# Minibinder edits against a PRC-barrel domain protein

Target, a PRC-barrel domain-containing protein from Actinomycetota: MRRLSEVAGTKVMSKASAQKMGKVERILLDVPPRRIVALQVGRDELVTWADVSGVGHDAVVVESEDRVRTATDAREERAMAGDFDWKHKLVLSDRGNELGEVVELEFDEVTGDLEAVQTTEGTVDAGRLHALGPYCLVVRHQDGTELPG

Starting binder, 71 residues: SLAEELEKLEKEVKNLPPEERKKMERIIKIFAEGSDEESLLEALEIIADLPPGFKEYNEQLLKVWRLVKSQ

Co-folded model of the target and the binder:
């Protein structure tokens, strides 16, 4: 389990050439599928999660420079534009209640799956995430938890 | 009441830019029709897709949402 803030801005290394390619400019999320879908590695350039070999302590390793590309669909274009950015995102429940704002997201560094959201009011399991957009992150309520919603 | 809060939203919506107006009109329609679970989930997705500058509607949207859930 890793935190998005620990990966943002880290260097990006090519497995194929052993060369530095740049840095993680933006972590591209989507909900669904509640995971990292790609990493922005340049002004208009991304690498999909499938081509990420590993998320190390000091670097993100991608398969090859050949895997860098531009956005090819509307969701990728929106992610690159910042529509799905996570920092300070308002959190709303499906009951119409505010649950603060996003402080941090935890993810599985092997799969890229989101595991938990830390909000200013408490932690929400990633299984509760319903939608993410420019306005807010919507979560489903769950009784018997730290932050039921 | 739900009817009163929906009327307030309807009046405010006509002053919005076209893209935001379409989204809010869809949300209002879903809320007004006493919607099934699938439609209510669609409304939440549309709310998430609103621009970040729509804070003045936040409290009113959430009030209407709570009234719908209590029906």

The site comprised two stretches of the target, L90 to E98 and H130 to V138, each a mix of strand and loop, plus the helical residue R78. The binder faced it with helix 3, helix 4 and the loop between them.

All structures here were modeled, so every effect on binding is a prediction and none was measured. Each candidate was built from and compared with the parent, the best design up to that point.

## L50->D/P52->K

In the binder's loop, L50 lay against target Y135 and shared a backbone hydrogen bond with it, while P52 rested on target P134. The candidate was a much poorer predicted binder than the parent and was dropped.

D50 only grazed Y135, and K52 found no stable partner. Binder N58 also lost its hydrogen bond to Y135, and L62 its contact with target E98. Charged side chains probably made a poor cover for the two target rings.

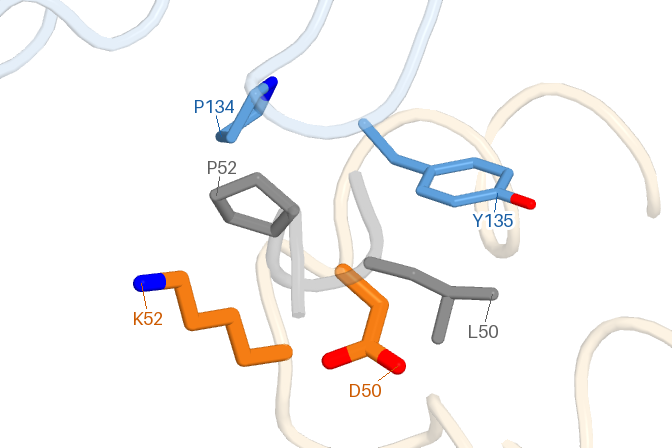
L50->D/P52->K beside target P134 and Y135, with old side chains gray, new ones orange and target residues blue. Throughout, dashed lines are the polar contacts of just the one model drawn; only those that persist from model to model count as bonds in the text.

## K55->R/R66->Q

Binder K55, in the loop, only brushed target Y135. R66, on helix 4, lay against target G96 and hydrogen-bonded to its backbone and to N97. Predicted binding was about unchanged, and the parent stayed.

R55 reached target L90 and Y135, with no net benefit. Q66 reproduced the arginine's contacts, suggesting that they did not require a positive charge.

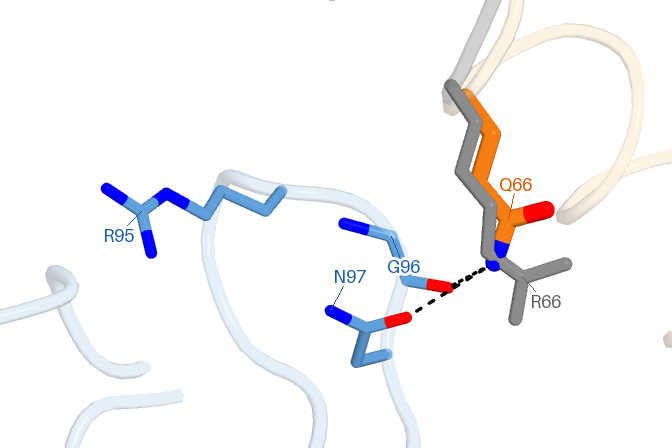
R66->Q near target R95, G96 and N97.

## A48->S

A48, on binder helix 3, formed a backbone-to-backbone hydrogen bond with target Y135. Serine there gave a poorer predicted binder and was not kept.

The bond survived, so the contacts did not explain the decline. The added hydroxyl may have been awkward to bury so close to the target.

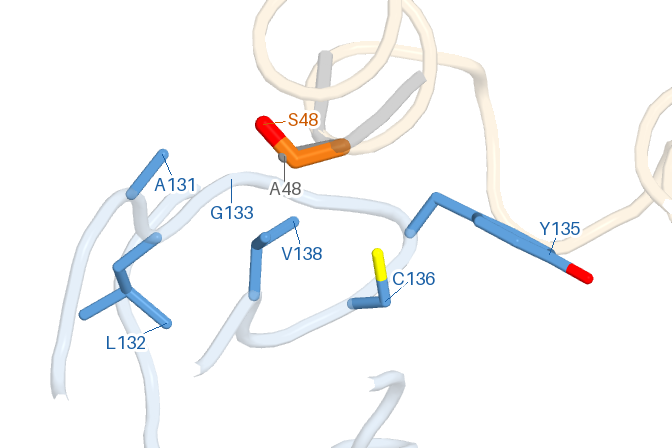
A48->S among target A131, L132, G133, Y135, C136 and V138.

## D49->E/L62->V

D49, on binder helix 3, made a salt bridge with target R78. L62, on helix 4, sat against target L92, G96 and E98. This candidate was a poorer predicted binder and was set aside.

E49 kept the bridge, but V62 lost L92 and hardly reached G96 or E98. Binder W65 shifted its hydrogen bond from the backbone of target D94 to that of R95. The shorter valine was a plausible cause, though neither edit was tested alone.

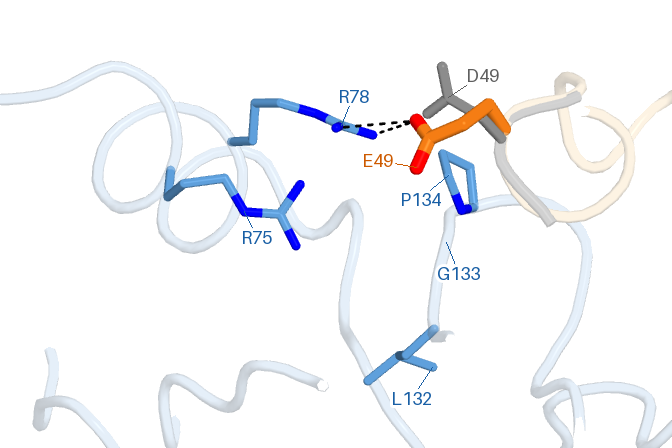
D49->E near target R75, R78, L132, G133 and P134.

## A48->E/L62->N

These edits replaced the binder alanine bonded to target Y135 and the leucine covering target L92, G96 and E98. The result was a much poorer predicted binder, and the parent remained.

The candidate could not be placed on the target with confidence, so no new contacts could be read. Crowding at position 48, lost nonpolar surface at 62, or both may have been responsible.

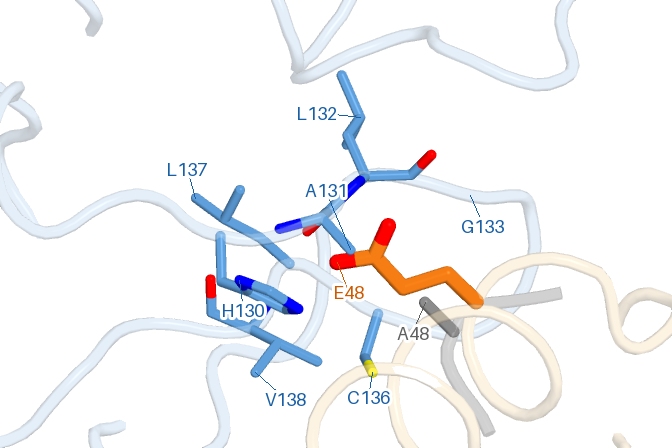
A48->E, laid onto the parent's pose, with target H130, A131, L132, G133, C136, L137 and V138.

## N58->Q/L62->D

On binder helix 4, N58 hydrogen-bonded to target E98 and Y135 and leaned on the tyrosine. L62 covered target L92, G96 and E98. The pair made a poorer predicted binder and was discarded.

Q58 retained only the hydrogen bond to Y135, D62 made no lasting contact, and binder W65 lost its bond to the target D94 backbone. Aspartate was probably ill suited to a spot between a leucine and a glutamate, although the glutamine could have contributed.

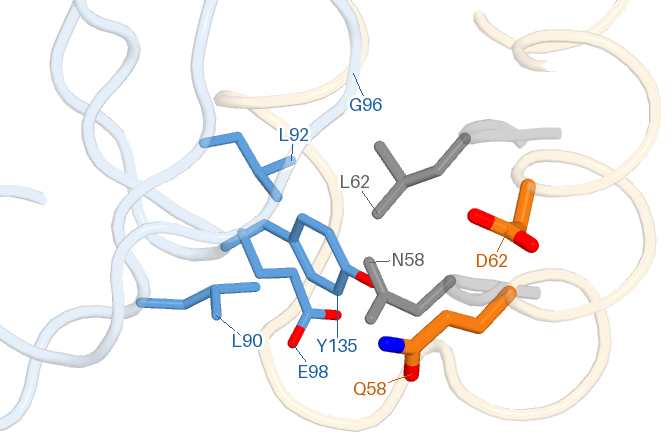
N58->Q/L62->D facing target L90, L92, G96, E98 and Y135.

## K69->R

K69, near the end of binder helix 4, made only glancing contact with target D94. With arginine, the candidate was a better predicted binder and became the parent.

R69 hydrogen-bonded to the D94 backbone and lay against target R95. Its broad guanidinium group, with more hydrogen-bond donors than lysine's amine, likely engaged this loop more readily.

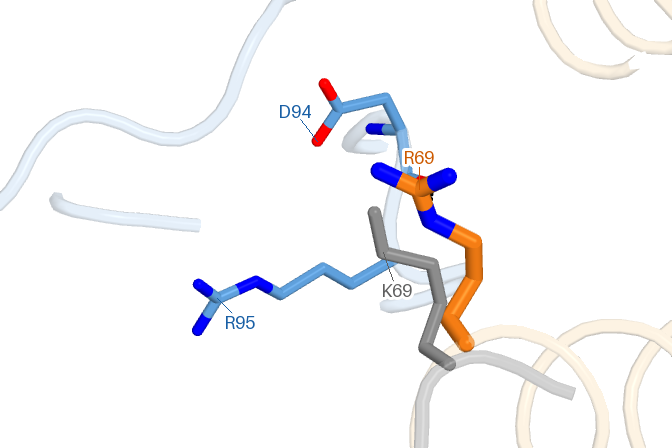
K69->R beside target D94 and R95.

## L41->R/W65->N

L41, on binder helix 3, rested on target H130. W65, on helix 4, spread across target L92, D94, R95 and G96 and hydrogen-bonded to the D94 backbone. Replacing both produced a much poorer predicted binder, which was dropped.

R41 still met H130, but N65 touched only G96, and binder A48 lost a contact with target A131. Losing the large indole ring was the likelier cause, though the edits were not separated.

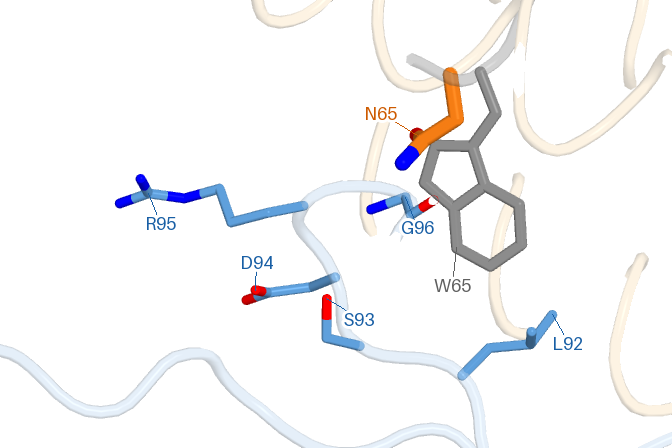
W65->N against target L92, S93, D94, R95 and G96.

## L50->I/P52->G

Binder L50 held target Y135 through packing and a backbone hydrogen bond, and P52 lay on target P134. The candidate was a much poorer predicted binder and went no further.

I50 just skimmed P134 and Y135, G52 had no stable contact, and binder A48 came away from target A131. Keeping position 50 nonpolar was not enough in this pair. Isoleucine's branching near the backbone and glycine's flexibility may each have disturbed the loop.

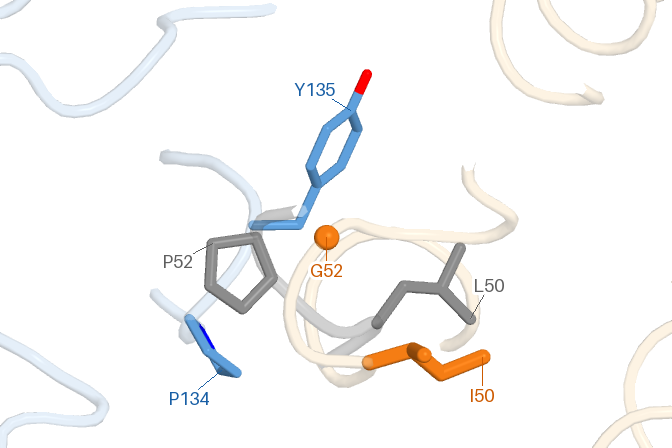
L50->I/P52->G beside target P134 and Y135.

## A48->R/L50->Y

In this parent, binder A48 nestled against target A131 and C136, and L50 against Y135. Both formed backbone hydrogen bonds with Y135. The two larger residues yielded a much poorer predicted binder, and neither was kept.

No reliable binding pose emerged. Extra bulk probably prevented the close approach that backbone pairing requires.

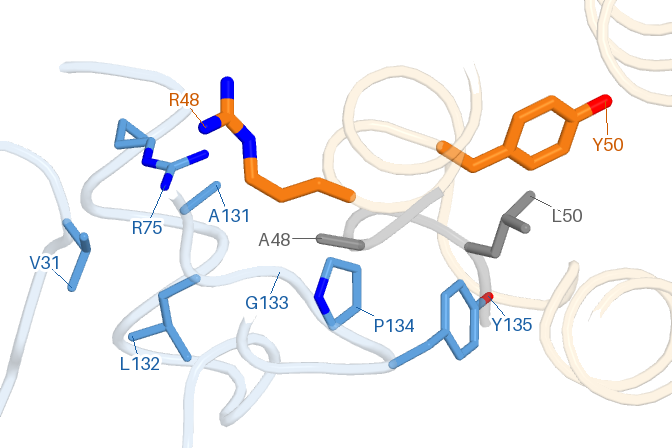
A48->R/L50->Y with target V31, R75, A131, L132, G133, P134 and Y135.

## N58->K

Binder N58 leaned on target Y135 and hydrogen-bonded to it. With lysine, the candidate was a comparable predicted binder, so the parent stayed.

K58 left Y135 to lie against target E98 and form a salt bridge with it, while binder E59 came close to that same negative charge. The gains and losses may have roughly canceled.

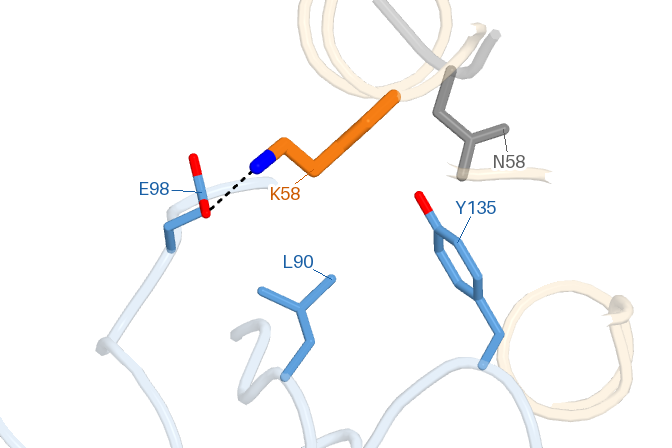
N58->K near target L90, E98 and Y135.

## A48->R

This single edit replaced the binder alanine that touched target A131 and C136 and paired with the Y135 backbone. It made a much poorer predicted binder and was not carried forward.

Again there was no trustworthy pose. Arginine at 48 was thus enough to disrupt the modeled complex without any edit at 50, most likely for lack of room.

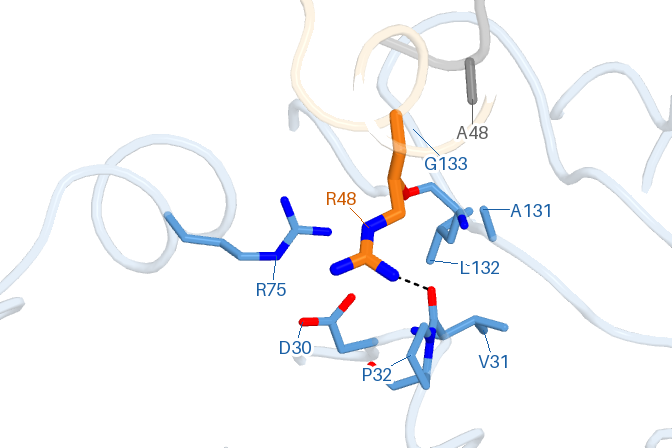
A48->R with target D30, V31, P32, R75, A131, L132 and G133.

## L44->M/E45->R

On binder helix 3, L44 touched target D94 and V138, while E45 lay against target H130 and hydrogen-bonded to it. This candidate was a better predicted binder, and both edits passed into the new parent.

M44 kept the leucine's partners. R45 gave up the hydrogen bond but stretched along both H130 and A131. That wider coverage of the strand, or a closer fit by the flexible methionine, could account for the gain.

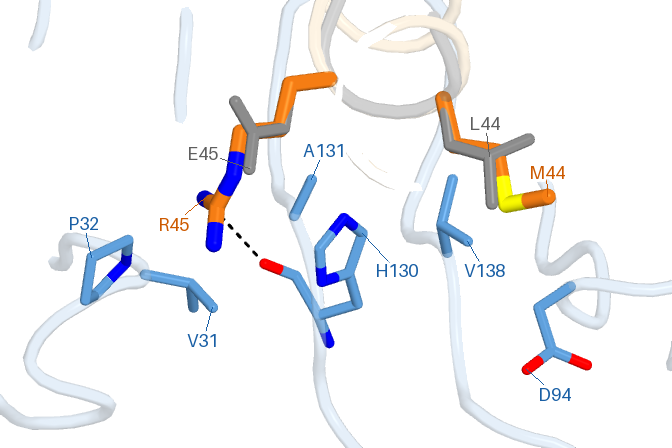
L44->M/E45->R with target V31, P32, D94, H130, A131 and V138.

## A48->Y/L62->M

Binder A48 touched target A131 and paired with the Y135 backbone, and L62 lay on target L92 and E98. The outcome was a much poorer predicted binder, leaving the parent in place.

The complex could not be modeled with confidence. Given the other results at position 48, the bulky tyrosine was the stronger suspect, and little could be concluded about methionine at 62.

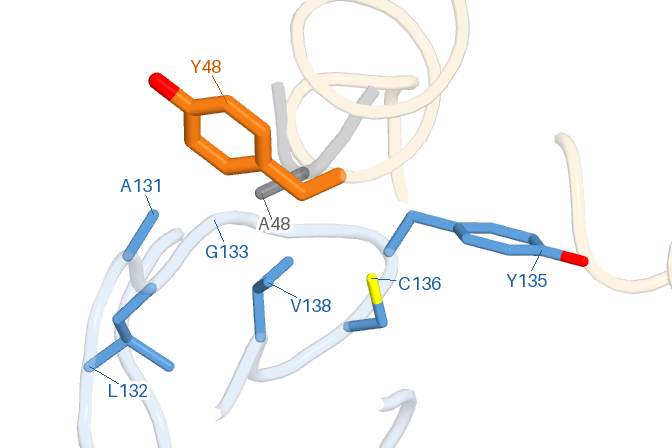
A48->Y among target A131, L132, G133, Y135, C136 and V138.

## E37->L/R45->M

On binder helix 3, E37 sat near the like charge of target D94, and R45 lay along target H130 and A131. Making both nonpolar gave a much poorer predicted binder, which was discarded.

L37 had no persistent contact, M45 kept the arginine's partners, and binder A48 gained a contact with target L132. However, binder R69 lost a salt bridge it had made with D94 in the parent. That may have mattered, but the contacts did not clearly explain so large a decline.

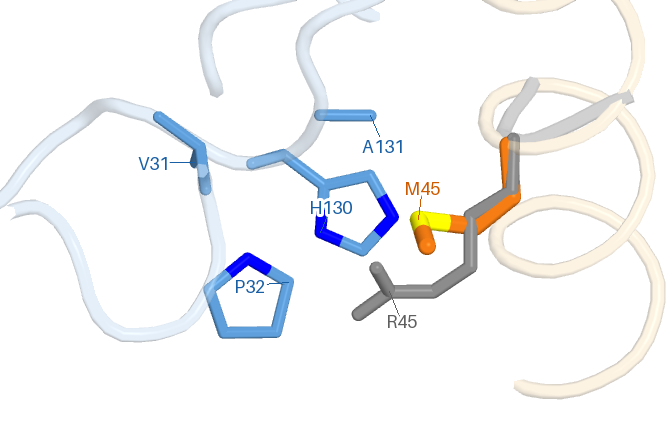
R45->M near target V31, P32, H130 and A131.

## D49->N

Binder D49 formed a salt bridge with target R78. Its neutral counterpart was about as good a predicted binder, and the parent was retained.

N49 hydrogen-bonded to R78 and touched target P134. These contacts apparently made up for the lost charge pairing.

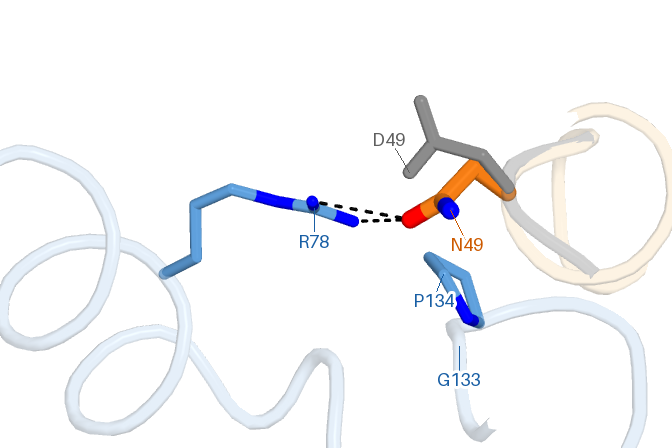
D49->N beside target R78, G133 and P134.

## Y57->H/N58->K

Y57, in the binder's loop, had no regular contact with the target, while N58 leaned on and hydrogen-bonded to target Y135. Together the edits gave a better predicted binder, and both were kept.

H57 also stayed clear of the target. K58 again lay against and salt-bridged to target E98, with binder E59 close by, and binder A48 picked up a contact with target C136. Because N58->K alone had been neutral in an earlier parent, the gain may have depended on an indirect effect of H57 or on the intervening edits at 44 and 45.

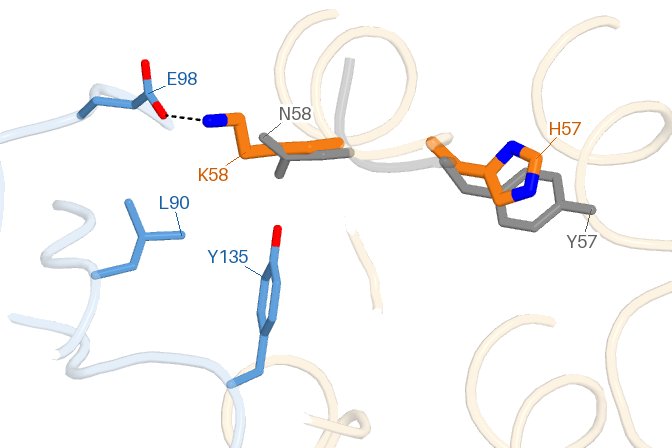
Y57->H/N58->K with target L90, E98 and Y135.

## The resulting design

Best design overall: SLAEELEKLEKEVKNLPPEERKKMERIIKIFAEGSDEESLLEAMRIIADLPPGFKEHKEQLLKVWRLVRSQ

It carried L44->M/E45->R/Y57->H/N58->K/K69->R and was a much better predicted binder than the start, with a confidently modeled interface.

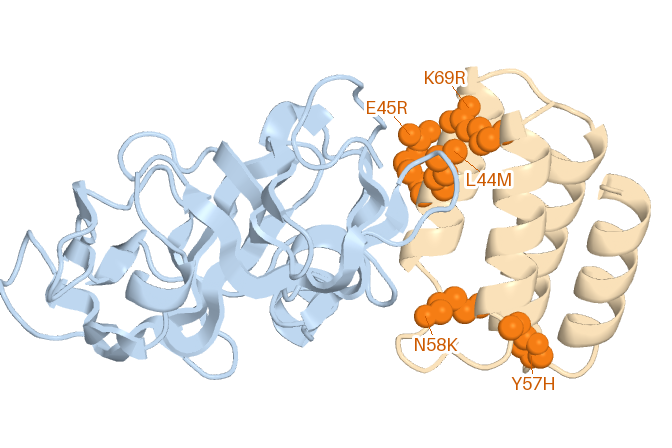
The final complex, with the target pale blue, the binder pale orange and the side chains that differ from the start as orange spheres.

## What this target wants from a binder

The predictions favored close backbone pairing with target Y135, through binder positions 48 and 50. Alanine suited 48, where even serine was unfavorable and every candidate with a large residue lost its pose. Leucine at 50 and proline at 52 covered Y135 and P134, supported by binder I47 and F54 on the tyrosine. Replacing the leucine and proline together is best avoided.

Along target L92 to E98, the models favored tryptophan at binder position 65, leucine at 62 and arginine at 69. Candidates with smaller or polar residues at 62 or 65 fared worse, though always alongside another edit. Lysine at 58 paired with target E98, but improved predicted binding only in a candidate that also had histidine at 57.

On helix 3, the predictions favored methionine at 44 together with arginine at 45, covering target D94, V138, H130 and A131, with binder L41 also on H130. They disfavored making 37 and 45 nonpolar together, even though this removed an acid near D94. Charge appeared less important at 49 and 66, where asparagine and glutamine, respectively, preserved polar contacts with the target.